A phenylalanine, right after a cysteine and a proline at the start of a helix, marked the site we will look at. It belonged to our target, mitochondrial glutaredoxin-2 from ticks (Ixodoidea), and the binder was an antibody Fv.

Here was the target: MSAATDFIEQTLEKNPVVIFSKSYCPFCHKAKRVFDELQVPYLAVELDGRADGGDIQEVLKQKTGARTVPRVFVNKQCLGGGSDVENMYREEKLQKLLQSNGLL

And here was the starting design: VH: EVQLVQSGAEVKKPGESLKISCKGSGYLLKPGYIGWVRQMPGKGLEWMGIIELDDLEARYSPSFQGQVTISADKSITTAYLQWSSLKASDTAMYYCARLIMISPDTWEFLWGQGTLVTVSS VL: DIVMTQTPLSSPVTLGQPASISCRSSQSLEDVQGINYLSWLQQRPGQPPRLLIYEGSKRLSGVPDRFSGSGAGTDFTLKISRVEAEDVGVYYCMQIDDDTATFGGGTKVEIK

Predicted complex (target, then binder):
């Protein structure tokens, strides 16, 4: 099991909402704003500030089918990217998911 | 000051290959996104695709998937647009554009000066 | 895919008179916080596009106040209160969603 796999699993274990992100990515900022609007805390893992960012993206690809940022997780469940999160918000599915997990 | 400088105008024949460039200049450039836009003579702007300089991952508009190759060399902050076999219908102005943050909430394009590509017999 | 529809295609205007350009998107451009991600670009003859208006209505620094943007959701308008000679060119609405940009078809503003 790689160091990147261990990091991801530990991060998801400790944090109910995790956004794997890059600091210059506007799509990541859009995803963050959904949780900001709902006043739901999240951990942003900024991959562009890490030496192992590429390794983490490769593991995320293996786990979720995509290496792109943002990669958004709620209680270890991958919700997809920024547009997936926005669509779930518009359809009120994100709010229900967060409520059922005691996060909203 | 950040600027995008594109390679010079090209005159080519159908079937020839071509690679044009878009170089970022300025102090302390960060990784980011560079997009490509086509403008055929007398026509509007068409999105071709984008590349992320950090991981060199390119994505294409459906109309351009398989028609061009977008690549980059992040060590010199340069993106490329490439054709393996030009067609007369590729005659156009080609712009590169870099996403820059203009407010906490908004990113917009900073545009290159354009590269005119003319493909004729 | 988002479709952006601009009207009119051409706007010949007497110098000093107003011009109005409409842009309609196939999907709402408003985010969860009410920010509208619609931009207006100006392309003068022989020049690359340049940004005039962002977030539907905010003027970029250095853009004259005769340019104004309005609208929300799917319907947006660019107005030039008094057209000047340097305003001749083609105007585009634009949106950026994820890693894709979409442009309106353009509106040519010219002096008649």
């Amino acid at each position: 099991m790689s160091a990147a796999t261990d990091f991801i699993e530990q991060t998801l274990e400790k944090n109910p909402v995790v956004i794997f992100s890059k600091s210059y990515c506007p799509f990541c900022h859009k995803a963050k704003r959904v949780f900001d609007e709902l006043q739901v805390p999240y951990l942003a893992v900024e991959l562009d500030g890490r030496a192992d960012g590429g390794d983490i993206q490769e593991v995320l690809k293996q786990k979720t089918g995509a290496r792109t940022v943002p990669r958004v997780f709620v209680n270890k469940q991958c919700l997809g990217g920024g547009s997936d999160v926005e669509n779930m918000y518009r359809e009120e599915k994100l709010q229900k998911l967060l409520q059922s997990n005691g996060l909203l | 000051e950040v600027q995008l400088v594109q390679s010079g105008a090209e005159v080519k024949k159908p079937g020839e290959s071509l690679k044009i460039s878009c170089k970022g200049s300025g102090y302390l450039l960060k990784p980011g996104y560079i997009g490509w836009v086509r403008q055929m003579p007398g026509k509007g702007l068409e999105w071709m695709g984008i590349i992320e300089l950090d991981d060199l991952e390119a994505r294409y508009s459906p109309s351009f998937q398989g028609q061009v190759t977008i690549s980059a060399d992040k060590s010199i902050t340069t993106a490329y647009l490439q054709w393996s076999s030009l067609k007369a219908s590729d005659t156009a102005m080609y712009y590169c554009a870099r996403l820059i943050m203009i407010s906490p909430d908004t990113w917009e394009f900073l545009w290159g000066q354009g590269t005119l590509v003319t493909v004729s017999s | 895919d988002i479709v952006m529809t601009q009207t009119p295609l051409s706007s010949p205007v007497t110098l000093g008179q107003p011009a109005s350009i409409s842009c309609r998107s196939s999907q709402s451009l408003e985010d969860v916080q009410g920010i509208n991600y619609l931009s207006w670009l100006q392309q003068r003859p022989g020049q690359p596009p340049r940004l005039l208006i962002y977030e539907g209505s905010k003027r970029l620094s250095g853009v004259p106040d005769r340019f104004s943007g309005s609208g929300a959701g799917t319907d947006f308008t660019l107005k030039i209160s008094r057209v000047e000679a340097e305003d001749v060119g083609v105007y585009y609405c634009m949106q950026i969603d994820d890693d894709t940009a979409t442009f309106g078809g353009g509106t040519k503003v010219e002096i008649k």

Every structure and effect I describe was computed, and none was confirmed by experiment. Numbering ran sequentially along each chain. I will mark binder residues VH or VL; unmarked residues are the target's.

We begin with VH S103Y and VH W107F, both in CDR-H3. The serine had no steady partner, while the tryptophan rested on Pro26. The variant came out level with the start in predicted affinity. The new tyrosine also found no steady partner, and the phenylalanine touched Tyr24, Pro26 and His29, suggesting that a smaller ring could serve here. The start remained the current lead.

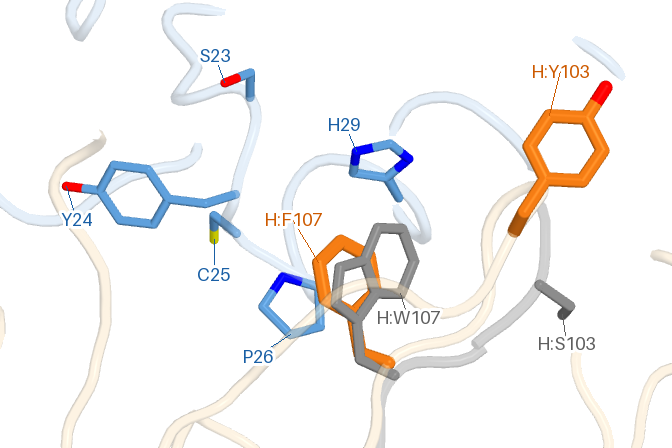
VH W107F and VH S103Y are shown with Tyr24, Pro26 and His29, with old side chains gray, new ones orange and target residues blue. Throughout, dashed lines are the polar contacts of just the one model drawn; the text counts only contacts that most of the models share.

The second trial paired VH W107R with VL Y37R, replacing that tryptophan and a CDR-L1 tyrosine that lay against Lys30 and hydrogen-bonded to Arg33. There was reason to expect much weaker binding. No reliable placement of the antibody emerged, so I cannot trace the loss to a contact or to either arginine.

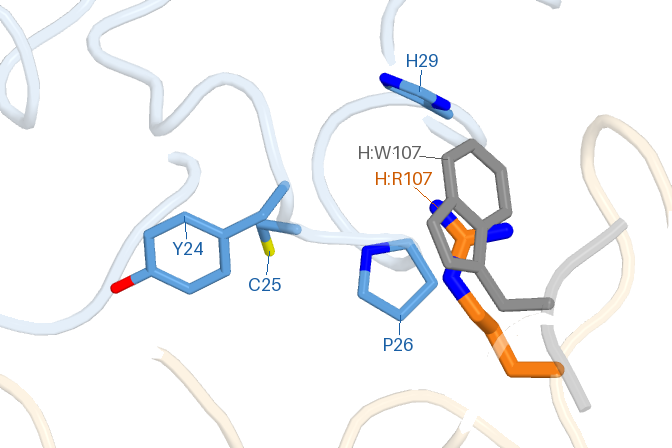
VH W107R is shown with Tyr24, Cys25, Pro26 and His29.

Next came VH Y33M in CDR-H1, where the tyrosine covered Tyr24, Cys25 and Phe27. After this edit, predicted affinity was lower. Methionine kept only Phe27, probably because a thin, flexible chain covered less than a broad ring.

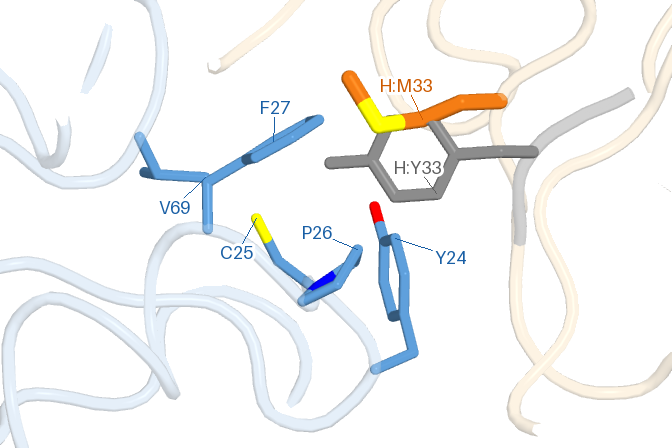
VH Y33M appears with Tyr24, Cys25, Pro26 and Phe27.

VH L99I changed a CDR-H3 leucine that sat against Pro26. Had it been adopted, the target would have been held about equally tightly, by prediction. Isoleucine only grazed the proline, so this contact apparently had some slack.

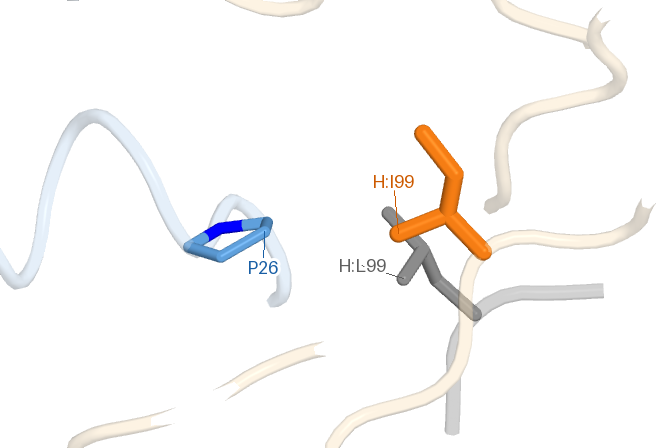
VH L99I appears beside Pro26.

Over in CDR-L3, VL D98E lengthened an aspartate that hydrogen-bonded to Ser83. The result was near parity in predicted affinity. Glutamate bonded to both the side chain and backbone of Ser83 and reached Phe27, while VL Asp99 let go of that ring. Perhaps the exchange evened out.

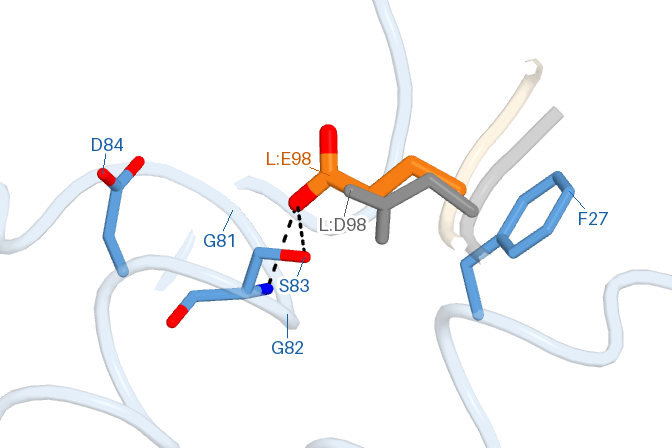
VL D98E is drawn with Phe27, Gly82 and Ser83.

VL D98Y replaced the same partner of Ser83 with a ring. There was reason to expect binding neither stronger nor weaker. The tyrosine touched Phe27 and Lys30 and hydrogen-bonded to Glu86 and the backbone of Gly82 and Ser83. The contacts did not explain why these additions brought no gain.

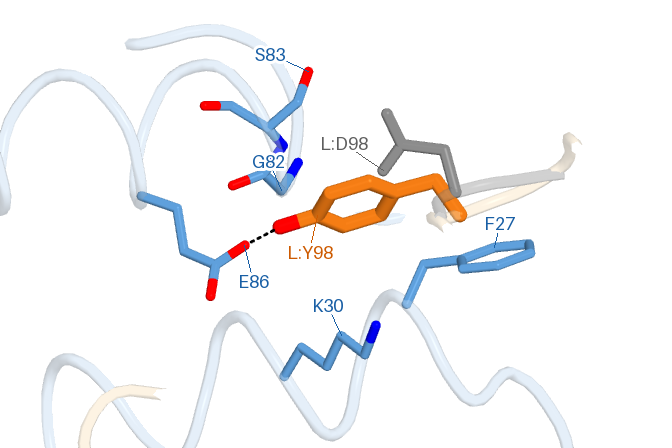
VL D98Y is drawn with Phe27, Lys30, Ser83 and Glu86.

Then came VH E52D with VL D31S. The CDR-H2 glutamate formed a salt bridge with Lys22 and a hydrogen bond with Tyr24; the CDR-L1 aspartate paired with Arg33. After these edits, predicted affinity was higher, and this became the current lead. VH Asp52 kept both polar links and settled against Tyr24, as did VH Asp54. VL Ser31 gave up the salt bridge and merely brushed Glu86 and Arg90. The shorter acid may have allowed a closer fit, although neither edit was tried alone.

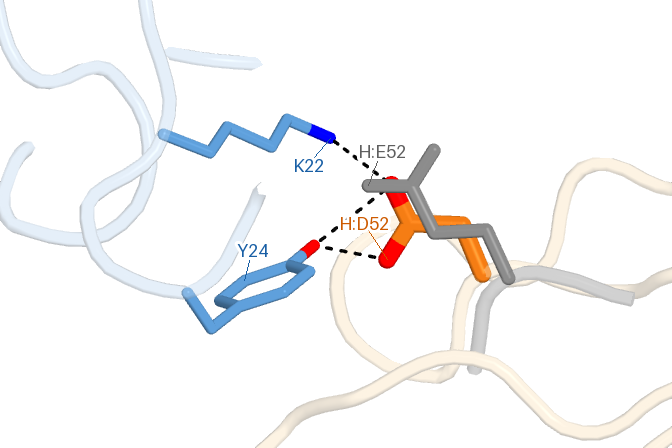
VH E52D is shown with Lys22 and Tyr24.

On that background, VH Y33V replaced the tyrosine now lying across Tyr24, Cys25 and Pro26. Had it been adopted, the predicted hold on the target would have been far weaker. Valine hardly reached Tyr24, and VH Pro31 lost its contact there too. A short, branched side chain seemed unable to span this patch.

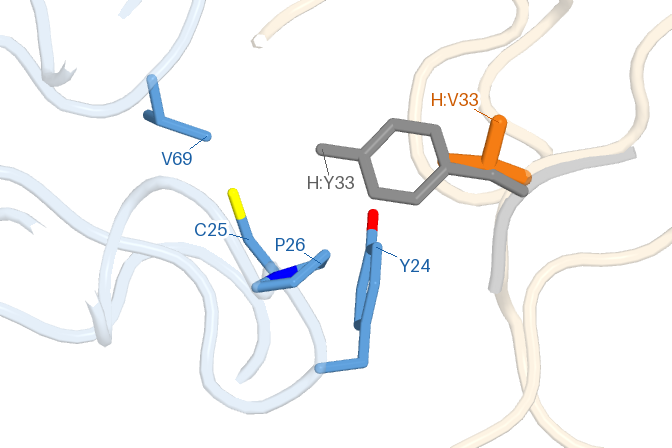
VH Y33V appears with Tyr24, Cys25 and Pro26.

VL I96Q put an amide in place of a CDR-L3 isoleucine that touched Phe27. This variant roughly matched the current lead in predicted affinity. Glutamine left the ring and only skimmed Lys30, which suggested that the original contact contributed little.

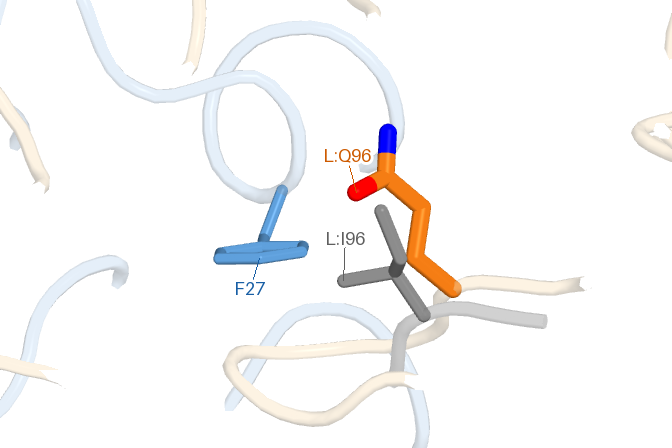
VL I96Q is drawn with Phe27.

The next trial combined VH G32E and VL E30D. The glycine lay at the fringe of Tyr24, and the glutamate had a backbone hydrogen bond with Arg90. There was reason to expect weaker binding. Both contacts survived, and others appeared at Arg33 and Ser83, so the contacts left the loss unexplained. Possibly CDR-H1 needed glycine's flexibility, but the edits were not separated.

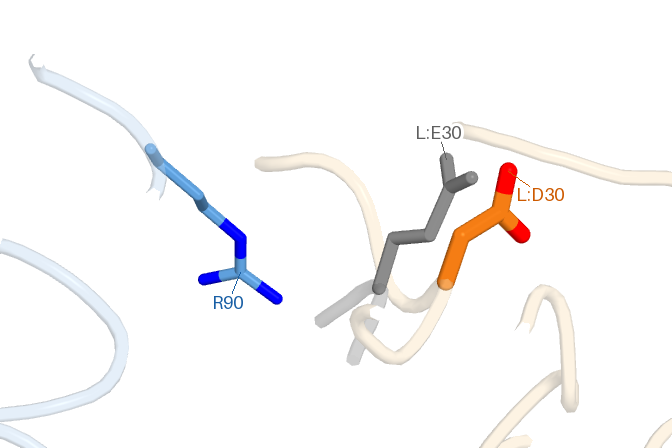
VL E30D appears beside Arg90.

Now consider VL V32N in CDR-L1, where the valine nestled against Val34 and Tyr89. After this edit, modelled affinity was far lower. Asparagine kept Tyr89 but lost Val34. The likely trouble was an amide giving up water to face a hydrophobic patch, with no hydrogen bond in return.

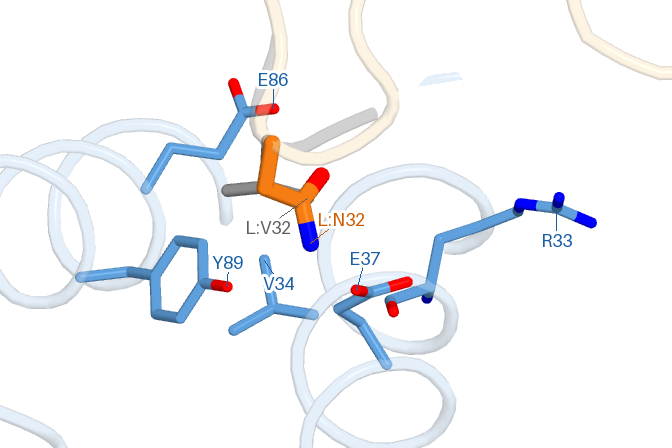
VL V32N is shown with Arg33, Val34 and Tyr89.

VL Y37R then returned on its own, replacing the tyrosine that leaned on Lys30. With it adopted, the target was predicted to be held more tightly, and the current lead changed accordingly. Arginine still lay against Lys30 and added a salt bridge to Glu86. Meanwhile VH Leu99 reached Phe27, and VH Met101 reached Pro26 and His29. These additions presumably outweighed the repulsion from the lysine. In hindsight, the second trial's loss pointed toward VH W107R, though the background differed.

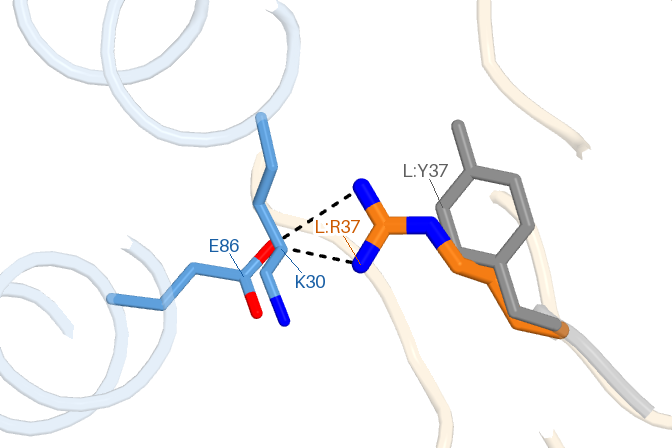
VL Y37R is drawn with Lys30 and Glu86.

VH Y33M was next combined with VL R37E. The tyrosine spanned Tyr24 through Phe27, and the arginine met Lys30 and Glu86. The variant showed a large loss in predicted affinity. Methionine retained only Tyr24 and Phe27. Glutamate paired with Lys30 and Arg33, but the bridge to Glu86 vanished, along with one from VL Asp98 to Lys30 and some CDR-H3 packing. The new salt bridges apparently could not make up for the combined losses.

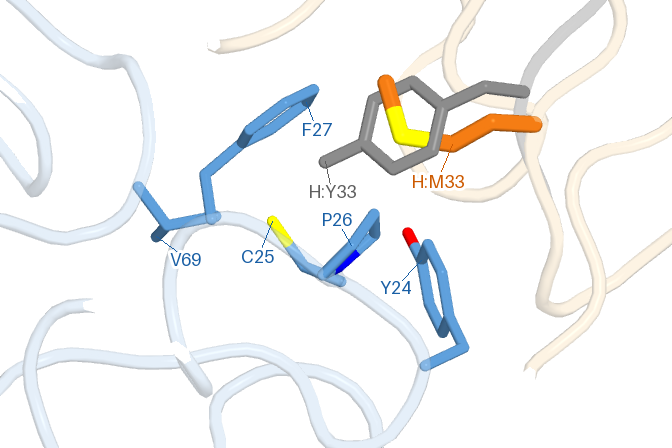
VH Y33M is shown with Tyr24 through Phe27 and Val69.

Another trial joined VH D55A and VH P104D. The aspartate paired with Lys22 and hydrogen-bonded to Gln57, while the proline had a backbone hydrogen bond with His29. There was reason to expect far weaker binding. Alanine only brushed Lys22 and Arg67, and the new aspartate scarcely met His29. Lost polar links, a looser CDR-H3, or both could have been responsible.

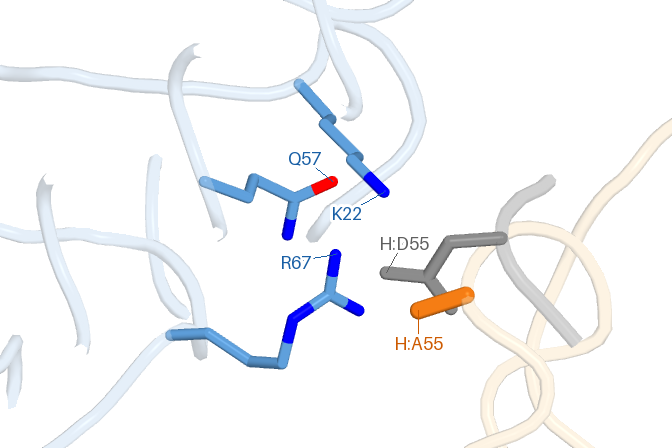
VH D55A appears with Lys22, Gln57 and Arg67.

VH Y33R and VH L99F changed two residues sharing a patch: the tyrosine covered Tyr24 through Phe27, and the leucine touched Pro26 and Phe27. After these edits, predicted affinity was much lower. The modelled complex was too uncertain for me to read its contacts. Burying a charge or crowding the patch might have caused the loss.

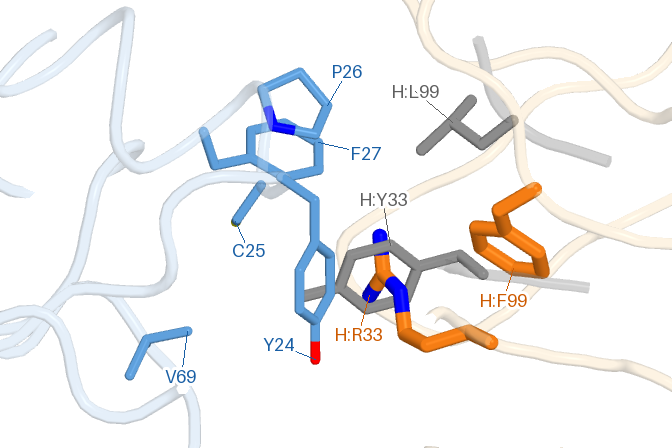
VH Y33R and VH L99F are drawn with Tyr24 through Phe27 and Val69.

VL D99Y replaced a CDR-L3 aspartate resting on Phe27. With this edit adopted, the target was expected to be held more tightly, and the variant became the current lead. Tyrosine kept Phe27, added Thr68 and hydrogen-bonded to the backbone of Val69, although VH Tyr33 and VL Asp98 lost touch with Phe27. A ring with a polar tip probably suited this surface better than a charge did.

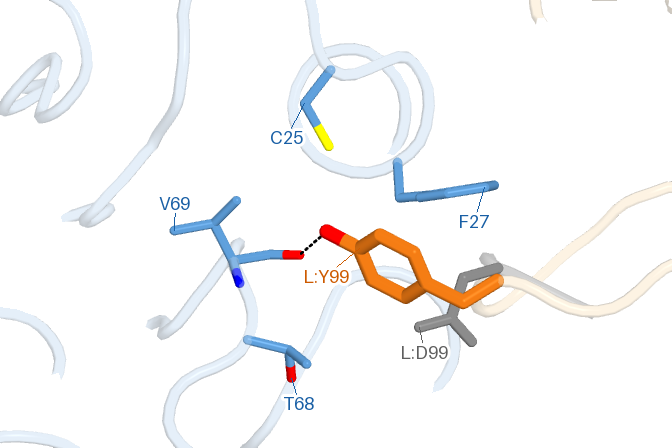
VL D99Y is shown with Phe27, Thr68 and Val69.

That design was the best overall, with far stronger predicted binding than the start. It carried VH E52D, VL D31S, VL Y37R and VL D99Y.

Here was its sequence: VH: EVQLVQSGAEVKKPGESLKISCKGSGYLLKPGYIGWVRQMPGKGLEWMGIIDLDDLEARYSPSFQGQVTISADKSITTAYLQWSSLKASDTAMYYCARLIMISPDTWEFLWGQGTLVTVSS VL: DIVMTQTPLSSPVTLGQPASISCRSSQSLESVQGINRLSWLQQRPGQPPRLLIYEGSKRLSGVPDRFSGSGAGTDFTLKISRVEAEDVGVYYCMQIDDYTATFGGGTKVEIK

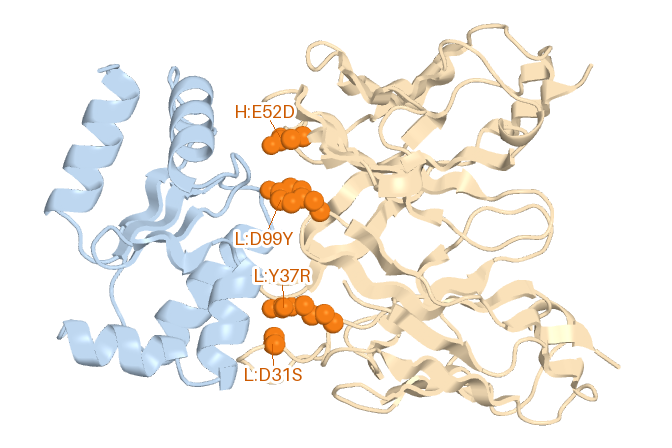
The final complex has the target in pale blue and the binder in pale orange, with side chains that differ from the start as orange spheres.

So what did this target want from a binder? Around Tyr24 through Phe27, the predictions favored aromatic cover: tyrosine at VH 33, and another at VL 99 reaching toward Thr68 and Val69. They favored acids at VH 52, 54 and 55 around Lys22, all aspartates in the best design. On the helices, they favored a small hydrophobic residue at VL 32 against Val34 and Tyr89, and arginine at VL 37 reaching Glu86. VL 96 and VL 98 were more forgiving, while VH 99 and VH 107 tolerated conservative swaps.

The predictions argued against trading the VH 33 ring for a thinner or shorter side chain, and against an amide at VL 32. Less certainly, since these edits came in pairs, they discouraged arginine at VH 33 or VH 107, glutamate at VL 37, and giving up VH Gly32, VH Asp55 or VH Pro104.